# Refining a nanobody against a PD-(D/E)XK nuclease superfamily protein

The target is a protein of the PD-(D/E)XK nuclease superfamily from a viral metagenome, possibly a single domain of it. The site of interest is a stretch of strand that mixes acidic and hydrophobic residues, together with nearby helix and loop residues.

Target sequence: MYVNDTGFASVTEILRPFIDDRWFSDEAAERGSAIHSAAAAFLQGLFVPPLKPEWRGYFESFKKWSDIIDEVVLIEERLTDTAIGFTGQADMIIRIKGDEGYSLPDIKTGQSKLDIWMVQSAAYRHLAKTVKGIDTIRGFPVRPKPDGSGVLPVGDYARNYAKDFNDFVSALNCHKRFCKNKKEVANHG

Starting nanobody: QVQLQESGGGLVQAGGSLRLSCAASGTDQSILVMGWYRQAPGKERELVASIISGGSTNYADSVKGRFTISRDNAKNTVYLQMNSLKPEDTAVYYCAVGQYIRVGKPPEFEYWGQGTQVTVSS

Every structure and outcome here is a computed prediction, and none has been tested at the bench. Residues are numbered sequentially along each chain, without an antibody numbering scheme. Each trial makes one or more replacements in the parent sequence, meaning the best design so far, and is judged against it.

## CDR3 and the target's backbone

Trial 1 makes I101T+G104D in CDR3. Both original residues form main-chain hydrogen bonds with the target's backbone, Ile101 with target Val72 and Gly104 with target Leu43. Per the model, the pair probably lowers affinity sharply. The variant has no reliable placement on the target. A new negative charge near the target's hydrophobic Phe42 and Leu43 could be costly, as could a more polar residue at 101, but the two effects cannot be separated.

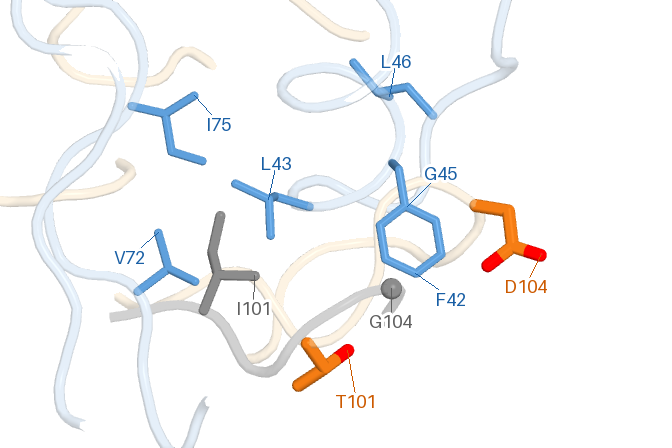
I101T+G104D is laid onto the parent's pose, with old side chains gray, new ones orange and target residues, including Phe42, Leu43 and Val72, blue. The close-ups each come from a single predicted structure, whose polar contacts are dashed; the text counts only contacts that most of the models share.

Trial 2 makes Y100I+G104Y, again in the starting design, where Tyr100 rests against target Glu71 and Gly104 bonds to target Leu43. Predicted binding after these replacements is far worse than that of the parent sequence. No dependable pose emerges. The loss of an aromatic ring at 100, the arrival of one at 104, or both may be responsible.

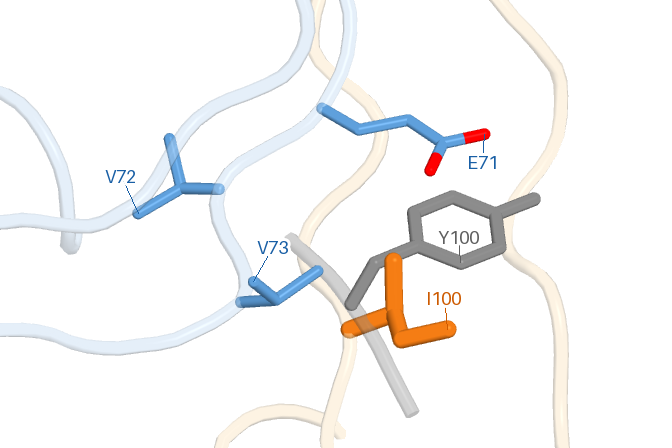
Y100I is shown with target Glu71, Val72 and Val73.

Trial 3 makes G104W alone, putting the largest side chain where glycine meets the backbone of target Leu43. For this binder, G104W is expected to hinder binding severely. The model cannot settle on a bound arrangement. A hydrogen bond between backbones brings two chains close together, so there is probably too little room for an indole ring.

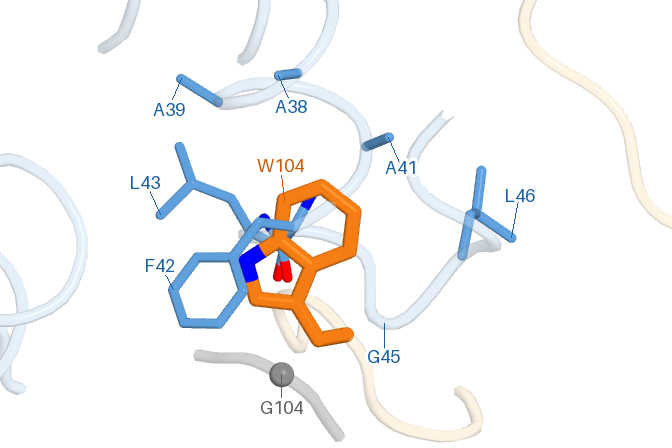
G104W is overlaid on the parent's pose near target Ala39, Phe42, Leu43 and Leu46.

## CDR2 at target Gln44 and Ile75

Trial 4 makes I52N in CDR2, where Ile52 lies against target Gln44 and Ile75. The mutation is predicted to compromise affinity heavily. It leaves no trustworthy complex to inspect. Asparagine is not much smaller than isoleucine, but its amide needs hydrogen-bond partners, which the side chain of target Ile75 cannot supply.

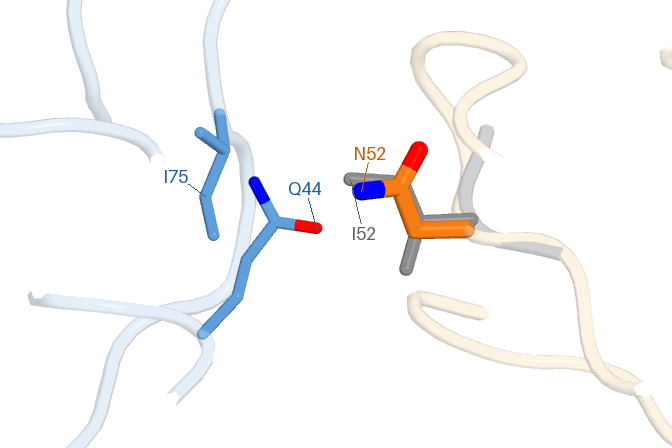
I52N is superimposed on the parent's pose beside target Gln44 and Ile75.

Trial 5 makes I52S, replacing the same isoleucine that touches target Gln44 and Ile75. According to the model, I52S probably lowers affinity a great deal. The nanobody's position is again uncertain. Serine is both short and polar, so it likely gives up most of the hydrophobic contact.

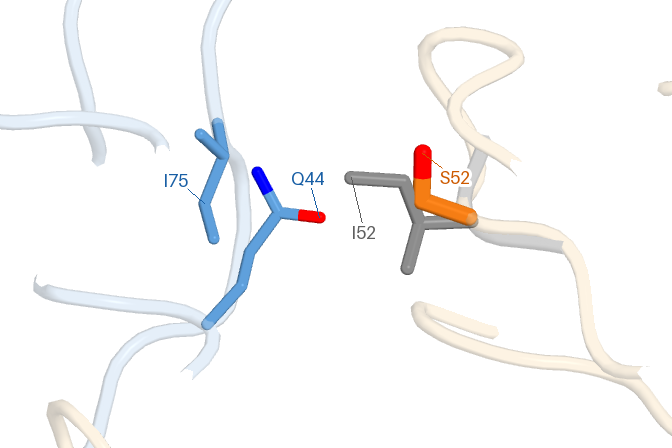
I52S is laid onto the parent's pose with target Gln44 and Ile75.

Trial 6 makes I52V, shortening the side chain that reaches target Gln44 and Ile75 by one carbon. Modelled binding after I52V is worse than that of the parent sequence. Val52 only grazes target Gln44 and loses target Ile75, and a new contact between binder Ile101 and target Gln44 does not make up for it. The loss is milder than with asparagine or serine, suggesting that this position needs both hydrophobic character and reach.

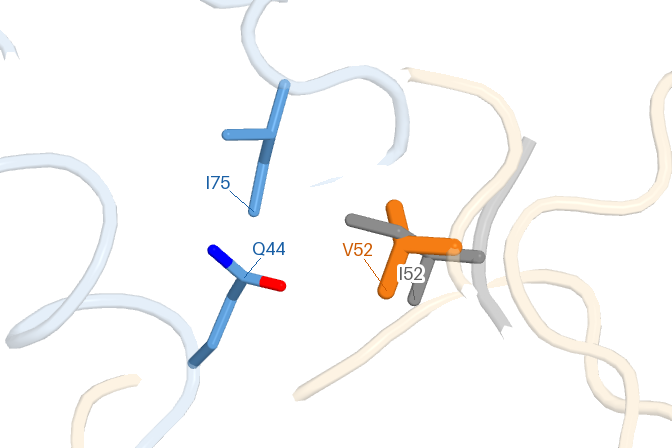
I52V appears next to target Gln44 and Ile75.

## CDR3 and CDR1 along the strand

Trial 7 makes Y100P, replacing the CDR3 tyrosine that leans on target Glu71. In this nanobody, Y100P is predicted to hinder binding greatly, so the starting design remains the parent sequence. No convincing pose is found. Proline removes the aromatic surface and restricts the backbone just before binder Ile101, which may disturb that residue's hydrogen bond to target Val72.

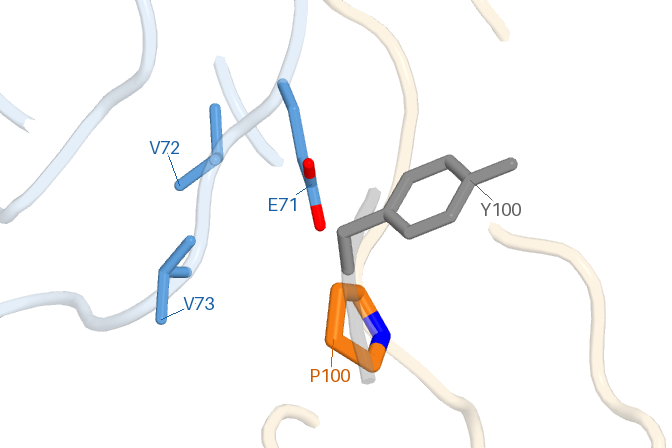
Y100P is drawn alongside target Glu71, Val72 and Val73.

Trial 8 makes L32F in CDR1, where Leu32 touches target Val73. The mutation boosts computed affinity, and the variant becomes the parent sequence. Phe32 spreads across target Val72, Val73, Leu74 and Ile75, while binder Ile101 gains packing against target Gln44 and Val72. The broad, nonpolar ring probably covers this hydrophobic run more fully than leucine can, shielding more of it from water.

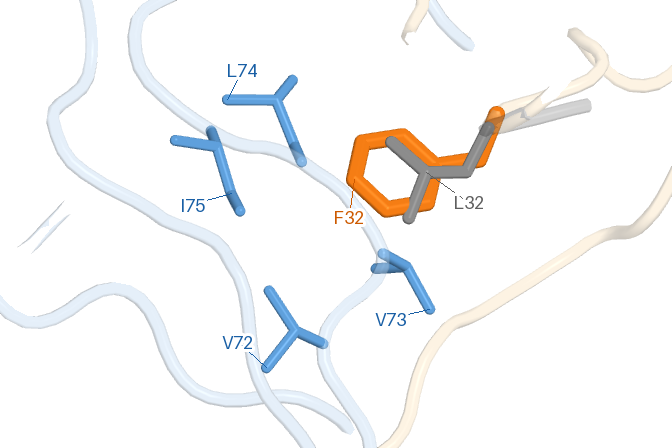
L32F is shown with target Val72, Val73, Leu74 and Ile75.

Trial 9 makes F32H, exchanging the ring that spans target Val72 to Ile75 for an imidazole. Per the model, F32H probably lowers affinity steeply, and Phe32 stays. The variant cannot be placed with confidence. Histidine is aromatic but polar, whereas leucine supports a defined interface without any ring, so hydrophobicity seems to matter more here than aromaticity.

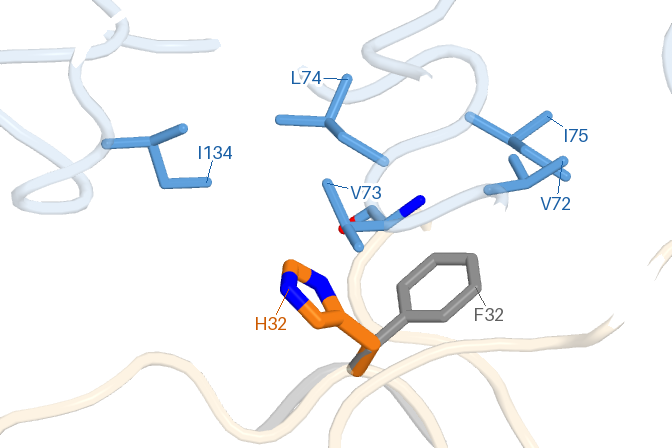
F32H is overlaid on the parent's pose near target Val72 to Ile75 and Ile134.

Trial 10 makes Q99F in CDR3, where Gln99 makes only glancing contact with target Val73. Predicted binding after Q99F is better than that of the parent sequence, so Phe99 is carried forward with Phe32. The new ring also just brushes target Val73, and the contacts do not explain the gain. An effect on the shape of the nanobody's own loops is one possibility.

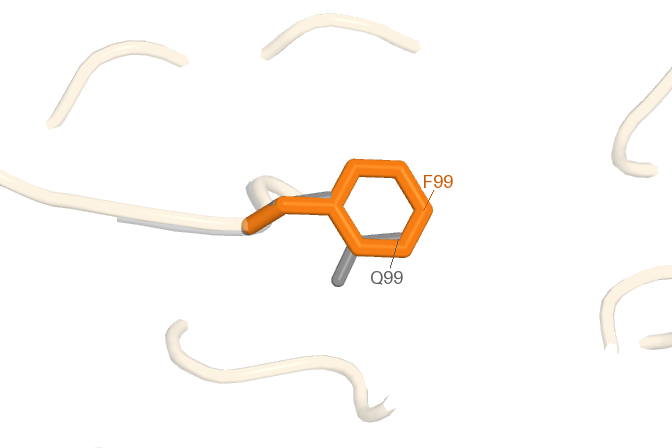
Q99F is shown with no target residue close enough to be drawn.

## The flanks at target Lys132 and Leu46

Trial 11 makes S30Y+T57V. Ser30 in CDR1 hydrogen-bonds to target Lys132, and Thr57 in CDR2 lightly touches target Leu46. For this binder, the pair is expected to hinder binding badly, and it is dropped. Tyr30 hydrogen-bonds to target Glu77 and lies against target Lys132 and Ile134, while Val57 stays at the fringe of target Leu46. Losing the serine's hydrogen bond may matter, though neither replacement is tested alone. Added contacts evidently do not guarantee a better prediction.

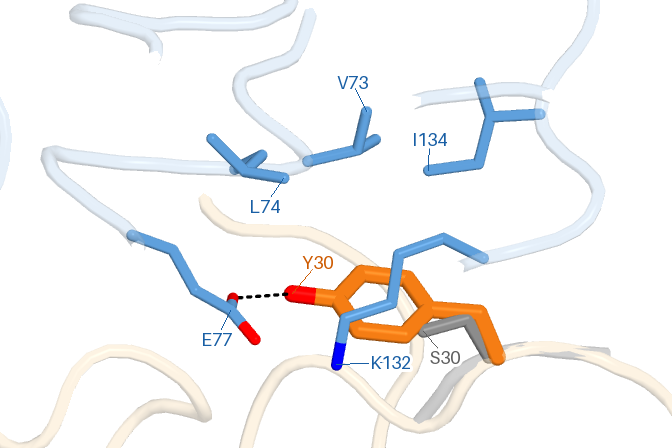
S30Y appears among target residues including Glu77, Lys132 and Ile134.

## CDR3 at target Phe42 and Leu43

Trial 12 makes V103P, where Val103 nestles against target Phe42, Leu43 and Ile69. The mutation leaves predicted affinity about the same, and the parent sequence keeps valine. Pro103 retains target Ile69 and trades the two helix residues for target Val72. One small hydrophobic contact apparently substitutes for another.

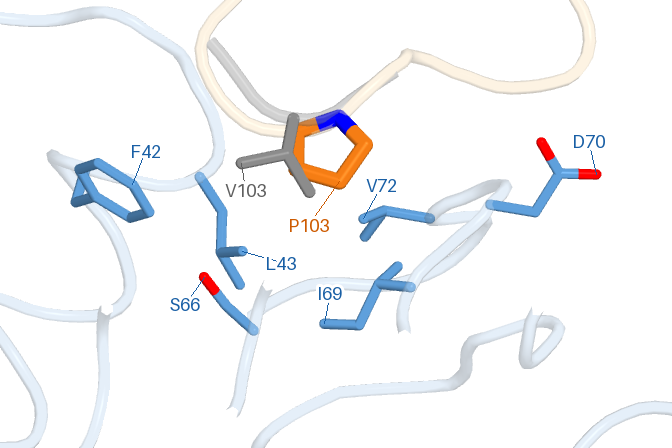
V103P is drawn with target residues including Phe42, Leu43, Ile69 and Val72.

Trial 13 makes V103P+G104A, changing both that valine and the glycine bonded to the backbone of target Leu43. By the model's account, the pair probably boosts affinity, and both replacements join the parent sequence. Pro103 touches target Ile69, while Ala104 keeps the backbone hydrogen bond and adds contact with target Phe42.

Because proline alone is neutral, the gain points to alanine, at least with proline beside it. A methyl group seems small enough to preserve the close approach of the backbones while covering the target phenylalanine that proline leaves behind. This fits the poor predictions for every variant with a larger residue at 104.

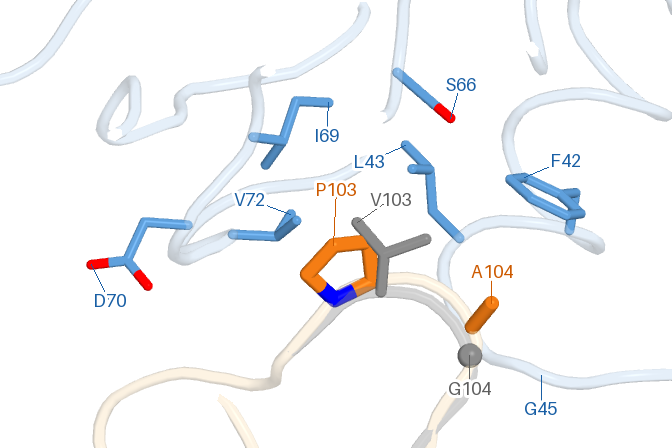
V103P+G104A is shown near target Phe42, Leu43, Ile69 and Val72.

## CDR2 at target Leu46 and Glu77

Trial 14 makes N58M, where Asn58 sits against target Leu46. Computed binding after N58M is on par with that of the parent sequence, which keeps asparagine. Met58 touches the same leucine. Since polar and nonpolar side chains fare alike, this contact may be partly exposed and undemanding.

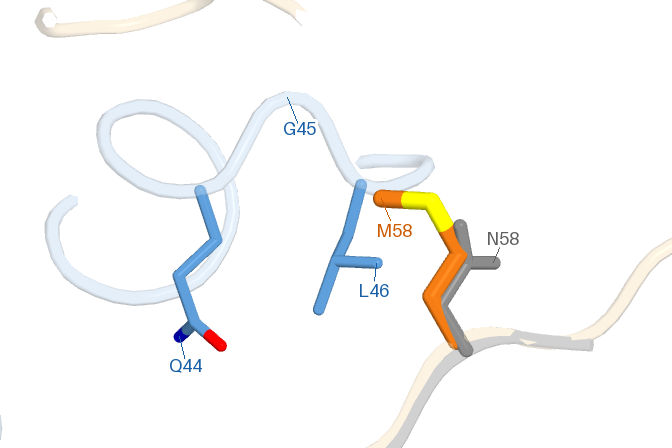
N58M appears beside target Gln44, Gly45 and Leu46.

Trial 15 makes S53H, replacing a serine that hydrogen-bonds to target Glu77. For this nanobody, S53H is predicted to hinder binding strongly, and serine stays. The model offers no credible pose. Histidine can also donate a hydrogen bond, but its bulkier ring probably cannot do so from the spot a small hydroxyl occupies.

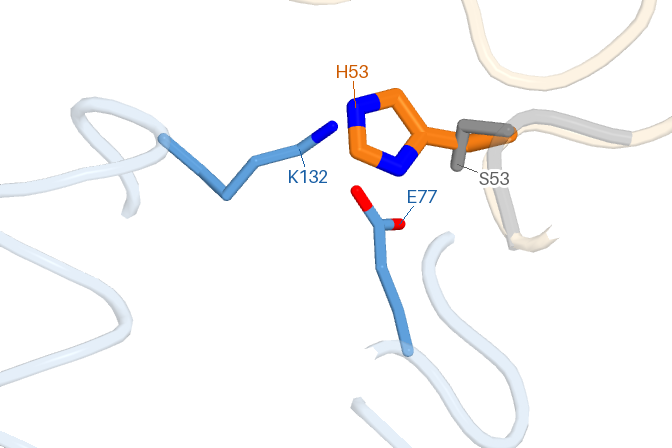
S53H is laid onto the parent's pose with target Glu77 and Lys132.

## CDR3 at target Asp70

Trial 16 makes R102N, where Arg102 forms a salt bridge with target Asp70. The mutation severely compromises modelled affinity and is not kept. The nanobody adopts a different pose, in which Asn102 merely skims target Val151. Asparagine lacks arginine's charge and length, so the salt bridge may be helping to fix the nanobody's orientation.

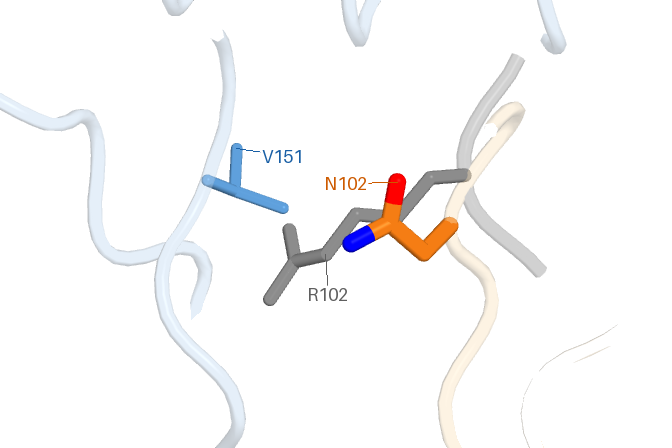
R102N is shown near target Val151, with the parent nanobody laid onto the new pose.

## The interface as a whole

The best design carries L32F+Q99F+V103P+G104A. It is predicted to bind far better than the starting nanobody, and its interface is modelled with confidence.

Final nanobody: QVQLQESGGGLVQAGGSLRLSCAASGTDQSIFVMGWYRQAPGKERELVASIISGGSTNYADSVKGRFTISRDNAKNTVYLQMNSLKPEDTAVYYCAVGFYIRPAKPPEFEYWGQGTQVTVSS

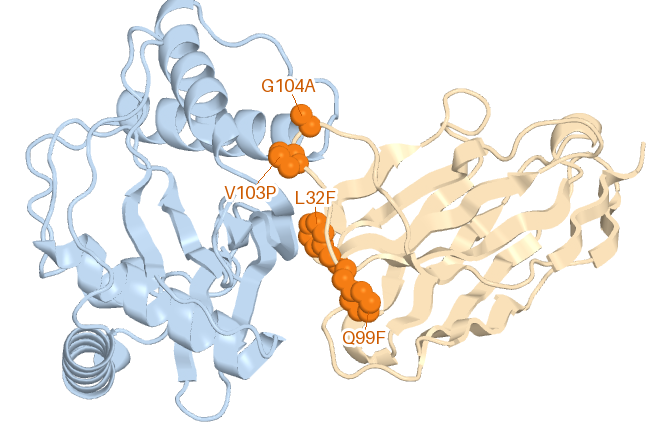
The whole final complex shows the target in pale blue, the nanobody in pale orange and the side chains that differ from the start as orange spheres.

The predictions favor a binder that covers the target's hydrophobic run from Val72 to Ile75 with nonpolar side chains of sufficient size, here Phe32 and Ile52. CDR3 holds the target's backbone through Ile101 at target Val72 and a very small residue at target Leu43, best of all Ala104 following Pro103. Binder Tyr100 is worth keeping against target Glu71, and Phe99 is favored for reasons the contacts do not reveal.

Around this core, the predicted interface uses Arg102 to pair with target Asp70, and serines at binder positions 30, 53 and 56 to hydrogen-bond with target Lys132, Glu77 and Gln44, respectively. The evidence is firmest for 53 and 102, since 30 is changed only in a pair and 56 is never varied. Binder position 58 accepts either asparagine or methionine. The predictions argue against polar residues at 32 or 52, a shorter side chain at 52, proline at 100, bulk at 53 or 104, and giving up the long, positively charged side chain at 102.